Interviewer: How does an antibody grip a site crowded with arginines and lysines, whose long, flexible side chains end in positive charges? That is the problem posed by the strands and loops of archaeal 50S ribosomal protein L35ae.

The target sequence is: MKGRIQAFRQSRRVSNPRYAVVKPSIEGNYIGRKVVYTTLTGKKIAGKVRKNHGNALLVCFSHGLPGLALGSDVEFMPSSKAK

The starting antibody Fv is: VH: QVQLPESGPRLVKPSETLSLTCSVSGESITSRGDFWTWIRQHPGKGLEWIGNIIYSGYTDYSPSLKTRLTISIDTSKNQFYLRLNSATAADTAVYYCAREALLEYDDGDDGDAIDVWGQGTTVTVSS VL: DIVMTQSPLSLPVTPGEPASISCRSSQSLSSSDGYIYLDWYLQKPGQSPQLLIYLATRRFSGVPDRFSGSGSGTYFTLKISRVEAEDVGVYYCMQHLSSPYTFGQGTKVEIK

Predicted complex (target, then binder):
């Protein structure tokens, strides 16, 4: 399942943004879902959905995203079945 | 500091379009990916969230207003806008623009809040 | 929509005394990320709302330490340890866990 990065968010101006607003291709509740951005060179940057925001999601990535990630697709990983 | 003055016509006739502008000063509306927000306050009543927009043009609308509502942004003018079609007396309110931002609390612990509000502008829908 | 219910709706106070306002949500405001998406605002007479407390317990910059927030799940409290004349106005709780964001009805605090 895919989503698209709509915007970056940050609380400090001097670092690459770790937060992104992501529009999922299928609306739903994705809180806690793992999300993966793949760079042009094939490197993977993982993040997790922090909260819903309307039809979009706030995702916190483990590392700052490059500026050209804006408008790019991301991949939503399968959810854990642990209960 | 950041200021969010609202502007637009103070009197709107029923069935016409209510249109407002929020002019952001003190920072760029693209700098942090904040949610630029409209909220209204009805006479003698509480607050109602209308919707928001981010610098890419992505919007989120209150379901009760969605069919009549457009929020838009002009990053080159550092402004965002509210249009509410088919106005009725129920749309009479004080309209605020506001900023939802990530606020740094501890190192690496950022939290969301609506931290800046405009002064508000009164819009009356009446014949 | 998440319904927010405040109590009391009117709170006359004597300066120097404590005040307490409660807010109840129709569903939990806790997220799996560990945050509680409940904020408190004060609207002083003739002014725009201003942020007091965010994420249930976090005092916004410049807010006096006589203001404190607490609660979890569906029940939340704002406390003013010693009310001052400048604290009069209408207090609102707001949830922003999910869209649409929703406010309580307001609690009018006034000097008796």

Designer: Every structure and binding effect described here is computed, not measured. Binder residues carry HC or LC for heavy or light chain, and unprefixed residues are the target's. Numbering is sequential along each chain. Each trial modifies the incumbent, the best design so far, and is compared with it.

Interviewer: What does HC Y58M+L102N do to target engagement?

Designer: The prediction is weaker engagement. HC Y58 hydrogen-bonds to the backbone of N55 and A56, while HC L102 rests against R9, Q10, S11 and Y19. The mutant cannot be placed reliably on the target, and neither mutation can be singled out.

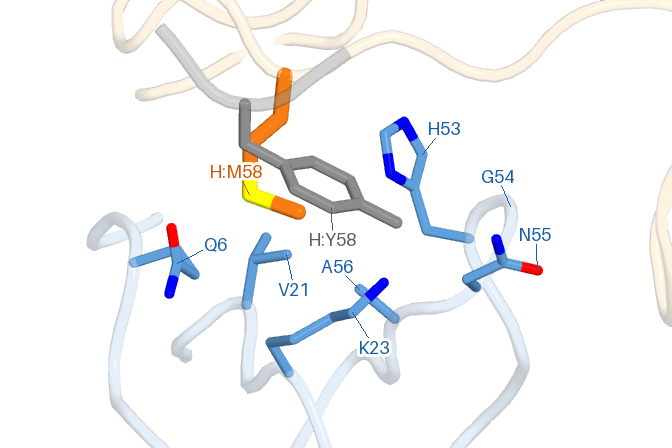
HC Y58M near target Q6, N55 and A56, with the old side chain gray, the new one orange and target residues blue. Each close-up shows one of several predicted models, with close polar atoms joined by dashes; a bond that most other predictions lack is treated as absent in the text.

Interviewer: Does the antibody bind better with HC F35S+E104W?

Designer: No, it is predicted to bind worse. The HC F35 ring lies against R9, V21 and H53, and HC E104 against R12. Losing that ring may matter, as may adding a bulky tryptophan, but there is no dependable mutant structure to consult.

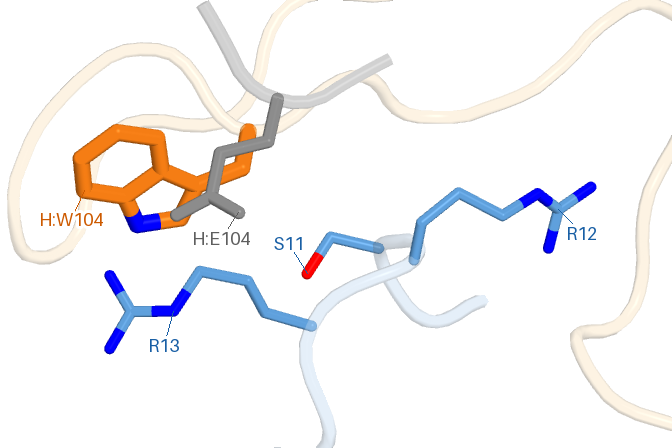
HC E104W beside target S11, R12 and R13.

Interviewer: What happens to affinity with HC R32H+G108Y?

Designer: Predicted affinity rises, and this becomes the incumbent. HC H32 keeps the backbone-to-backbone hydrogen bond with Q10 and trades a bond to the S11 backbone for packing against Q10 and R12. Removing a positive charge near R12 plausibly helps. HC Y108 only grazes R18, where glycine has no lasting contact.

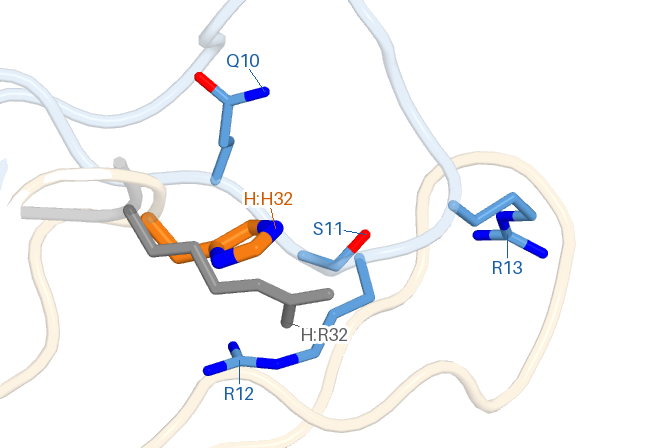
HC R32H with target Q10, S11 and R12.

Interviewer: Weaker or stronger with HC I54V?

Designer: Neither, as modelled, so the incumbent stands. Isoleucine touches A7 and V21, whereas valine, one carbon smaller, reaches only A7. This contact with V21 appears dispensable.

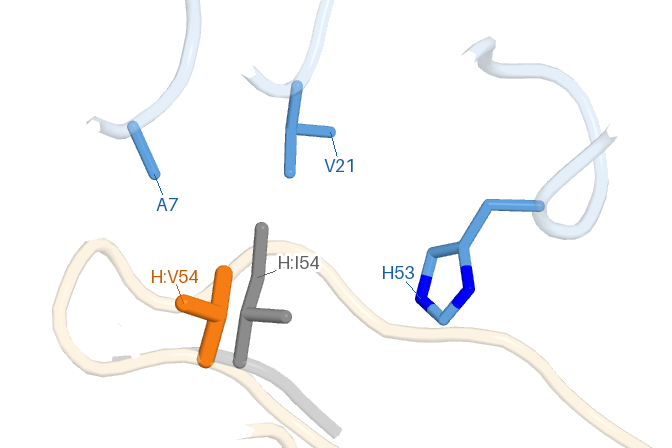
HC I54V near target A7, V21 and H53.

Interviewer: What do you predict for HC S56E+D60N?

Designer: Much weaker engagement is expected. HC S56 only brushes Q6 and A7, while HC D60 sits against H53 and G54 and hydrogen-bonds to the G54 backbone. Glutamate might crowd the strand, or asparagine might upset that bond, but the mutant's placement is too uncertain to tell.

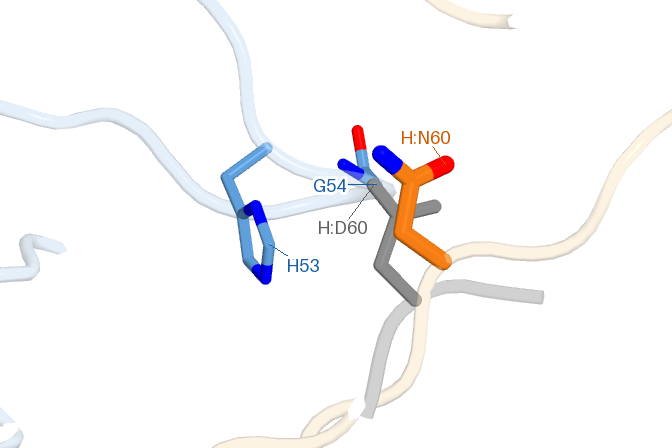
HC D60N beside target H53 and G54.

Interviewer: Is binding better with HC L102Y?

Designer: No, it is predicted to be far worse, and here one mutation is responsible. Leucine fits against R9, Q10, S11 and Y19. With tyrosine no convincing complex emerges, suggesting that this spot cannot accommodate a longer, rigid ring.

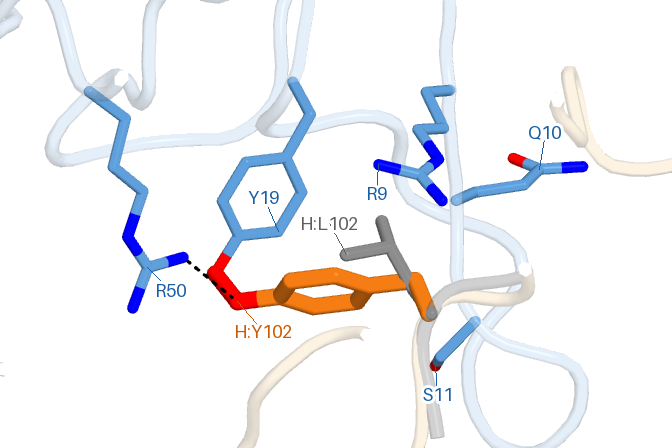
HC L102Y among target R9, Q10, S11 and Y19.

Interviewer: How does affinity respond to HC D106S+Y108G?

Designer: Computed affinity holds steady, and the pair is not kept. HC S106 loses the aspartate's backbone hydrogen bond to R13, HC G108 skims R18 as the tyrosine does, and HC R99 gains contact with R12. This hints that HC R32H drives the earlier gain, though no trial isolates it.

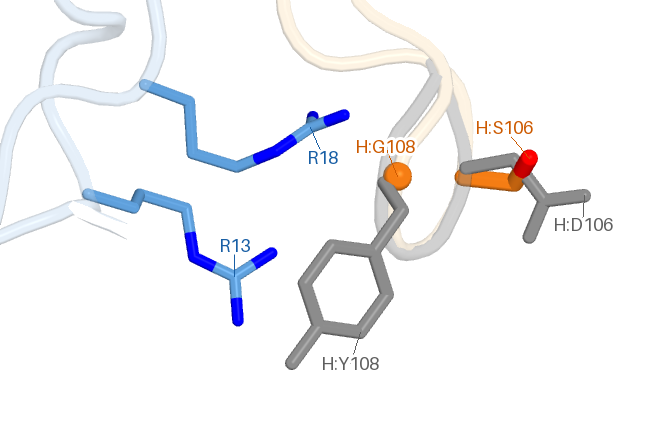
HC D106S+Y108G with target R13 and R18.

Interviewer: Weaker or stronger with HC D34S+F35N?

Designer: Weaker, by prediction. HC S34 gives up a salt bridge to R12, and HC N35 merely brushes R9 and H53, where phenylalanine covers both and V21. HC N52 and HC D60 also lose contacts with H53. New light-chain contacts with target I31 and N52 apparently cannot compensate.

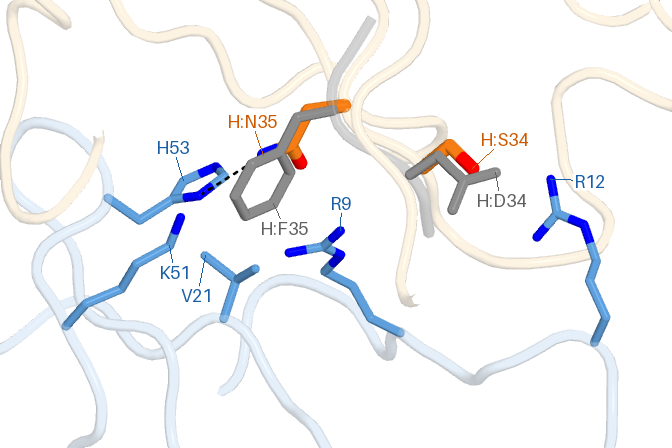
HC D34S+F35N near target R9, R12, V21 and H53.

Interviewer: What is the consequence of HC H32Y + LC H96E?

Designer: Probably no change in modelled engagement, so the incumbent stays. HC Y32 reproduces histidine's contacts with Q10 and R12, suggesting that either ring serves. LC E96 turns a hydrogen bond with K51 into a salt bridge, but LC S31 loses its bond to the R50 backbone, perhaps offsetting any benefit.

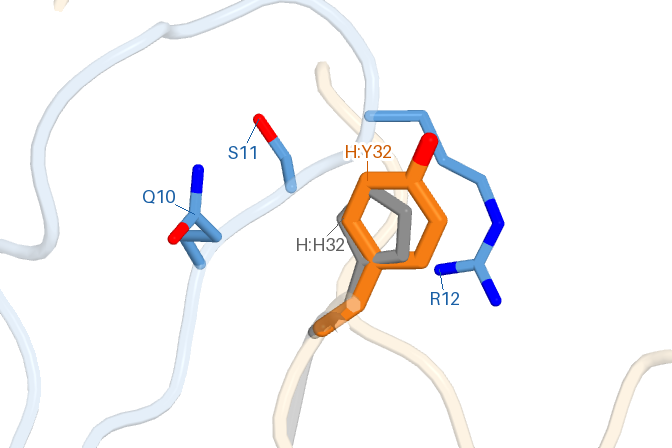
HC H32Y beside target Q10, S11 and R12.

Interviewer: Does HC D60H+A101Y make it bind better?

Designer: No, predicted binding is worse. HC H60 hydrogen-bonds to H53 but abandons G54, and HC Y58 exchanges its bonds to the N55 and A56 backbone for packing against Q6 and V21. HC Y101 presses against R12, which alanine hardly reaches. The added contacts may not repay the lost hydrogen bonds.

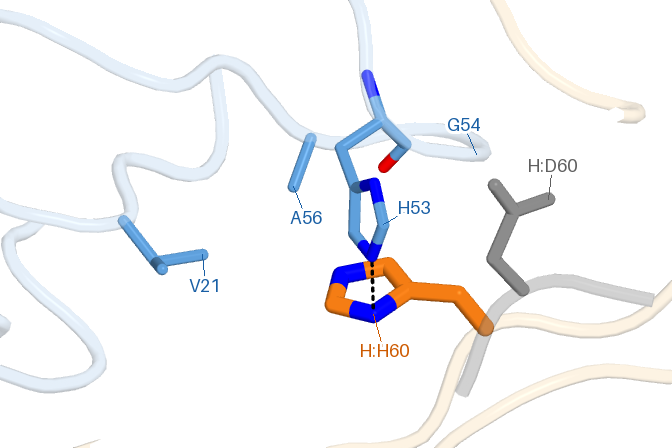
HC D60H with target V21, H53, G54 and A56.

Interviewer: What happens to affinity with HC Y58P?

Designer: Predicted affinity rises sharply, giving a new incumbent. Proline rests against Q6 in place of tyrosine's contacts with N55 and A56. HC I54 shifts from V21 to R9, and HC E100 and HC D112 lose their salt bridges to K51. These contacts do not explain so large a gain. Proline may stiffen CDR-H2 in a favorable shape.

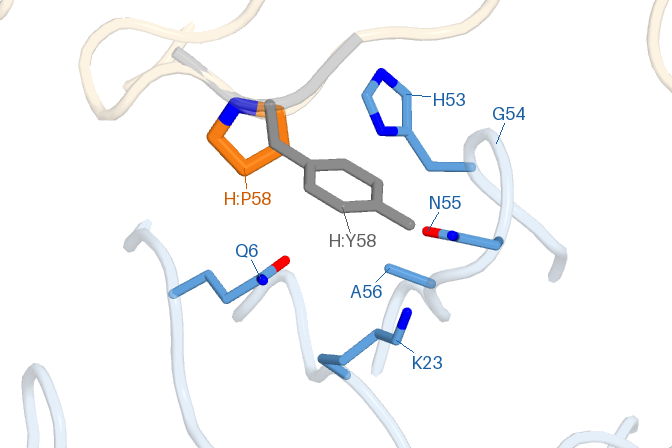
HC Y58P near target Q6, N55 and A56.

Interviewer: Weaker or stronger with HC D112N + LC Y101N?

Designer: Neither is predicted, and the incumbent remains. HC N112 replaces a salt bridge to R9 with a hydrogen bond, while LC N101 loses tyrosine's hydrogen bond to K51. Neither that charge nor that bond seems essential.

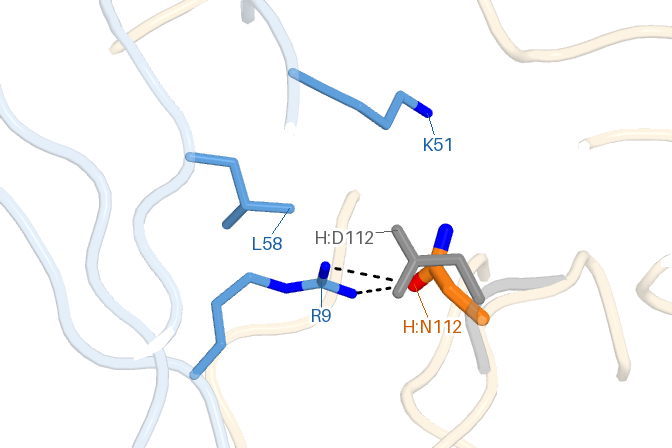
HC D112N with target R9, K51 and L58.

Interviewer: Predict the effect of HC F35L+L102G.

Designer: Engagement is expected to be far weaker, with no trustworthy bound arrangement. Both original side chains lie against R9, with HC F35 also meeting V21 and H53, and HC L102 meeting Q10, S11 and Y19. Shrinking both probably strips away central packing.

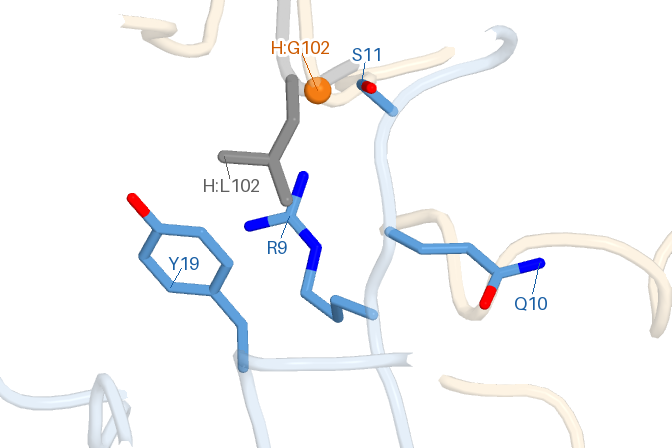
HC L102G among target R9, Q10, S11 and Y19.

Interviewer: Does it bind better with HC D106S + LC S32Y?

Designer: Yes, predicted binding is better, and both mutations join the incumbent. LC S32 has no stable contact, whereas tyrosine spreads across target I31, G32, K48, V49 and R50 and hydrogen-bonds to the V49 backbone. HC D110 also gains a salt bridge to R18. HC position 106 makes no lasting contact before or after, so the tyrosine is the likelier contributor, though it is not tested alone.

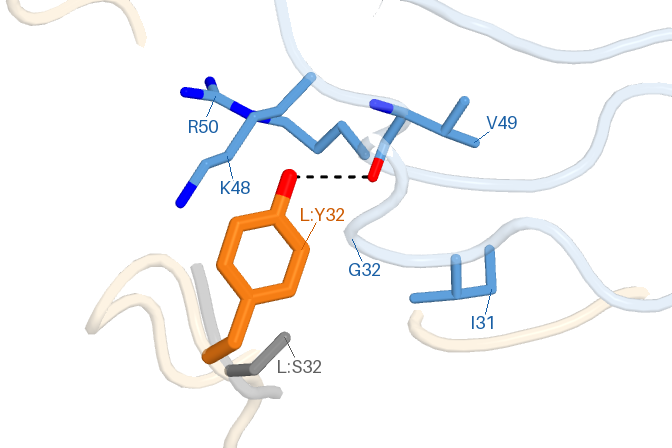
LC S32Y with target I31, G32, K48, V49 and R50.

Interviewer: What happens to affinity with HC E104R + LC D33G?

Designer: Computed affinity falls. HC R104 leaves glutamate's contact with R13 and only skims S11 and V14. LC G33 loses the salt bridge to R50, and neighboring LC Y32 lets go of I31 and V49, despite a new bond to K48. Removing two acids and adding a base probably suits this positive surface poorly.

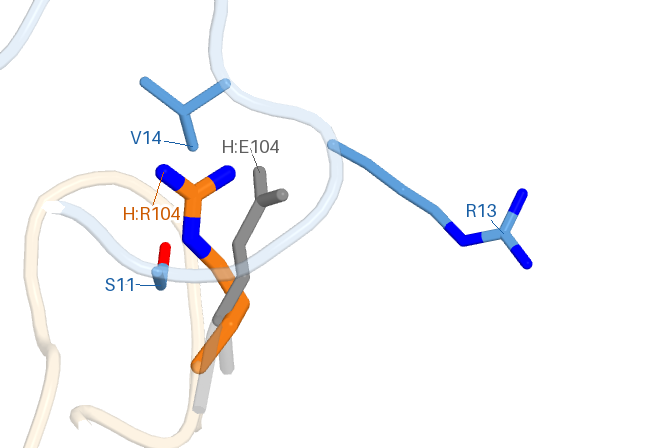
HC E104R near target S11, R13 and V14.

Interviewer: Which design is best overall?

Designer: The one carrying HC R32H+Y58P+D106S+G108Y + LC S32Y. It is predicted to bind far better than the start, with a confidently modelled interface.

Its sequence is: VH: QVQLPESGPRLVKPSETLSLTCSVSGESITSHGDFWTWIRQHPGKGLEWIGNIIYSGPTDYSPSLKTRLTISIDTSKNQFYLRLNSATAADTAVYYCAREALLEYSDYDDGDAIDVWGQGTTVTVSS VL: DIVMTQSPLSLPVTPGEPASISCRSSQSLSSYDGYIYLDWYLQKPGQSPQLLIYLATRRFSGVPDRFSGSGSGTYFTLKISRVEAEDVGVYYCMQHLSSPYTFGQGTKVEIK

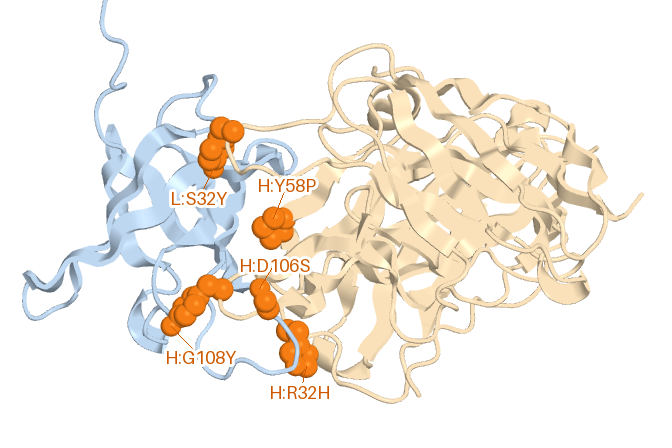
The final complex, with the target pale blue, the binder pale orange and side chains that differ from the start as orange spheres.

Interviewer: What does this target want from a binder?

Designer: The predictions favor hydrophobic packing around R9, from phenylalanine at HC 35 and leucine at HC 102. Every trial replacing either fares worse, though only HC L102Y is isolated. They also favor proline at HC 58 and, less certainly, a ring at HC 32 against Q10 and R12, tyrosine at LC 32 across K48 to R50, and aspartate at HC 60 beside H53 and G54.

Acids facing the target's arginines, notably HC D34 at R12 and LC D33 at R50, look worth keeping, although the salt bridges to K51 and R9 appear expendable. The changes to avoid, on these predictions, are shrinking the residues at HC 35 and HC 102, putting tyrosine at HC 102, and shifting the binder's contact surface toward positive charge.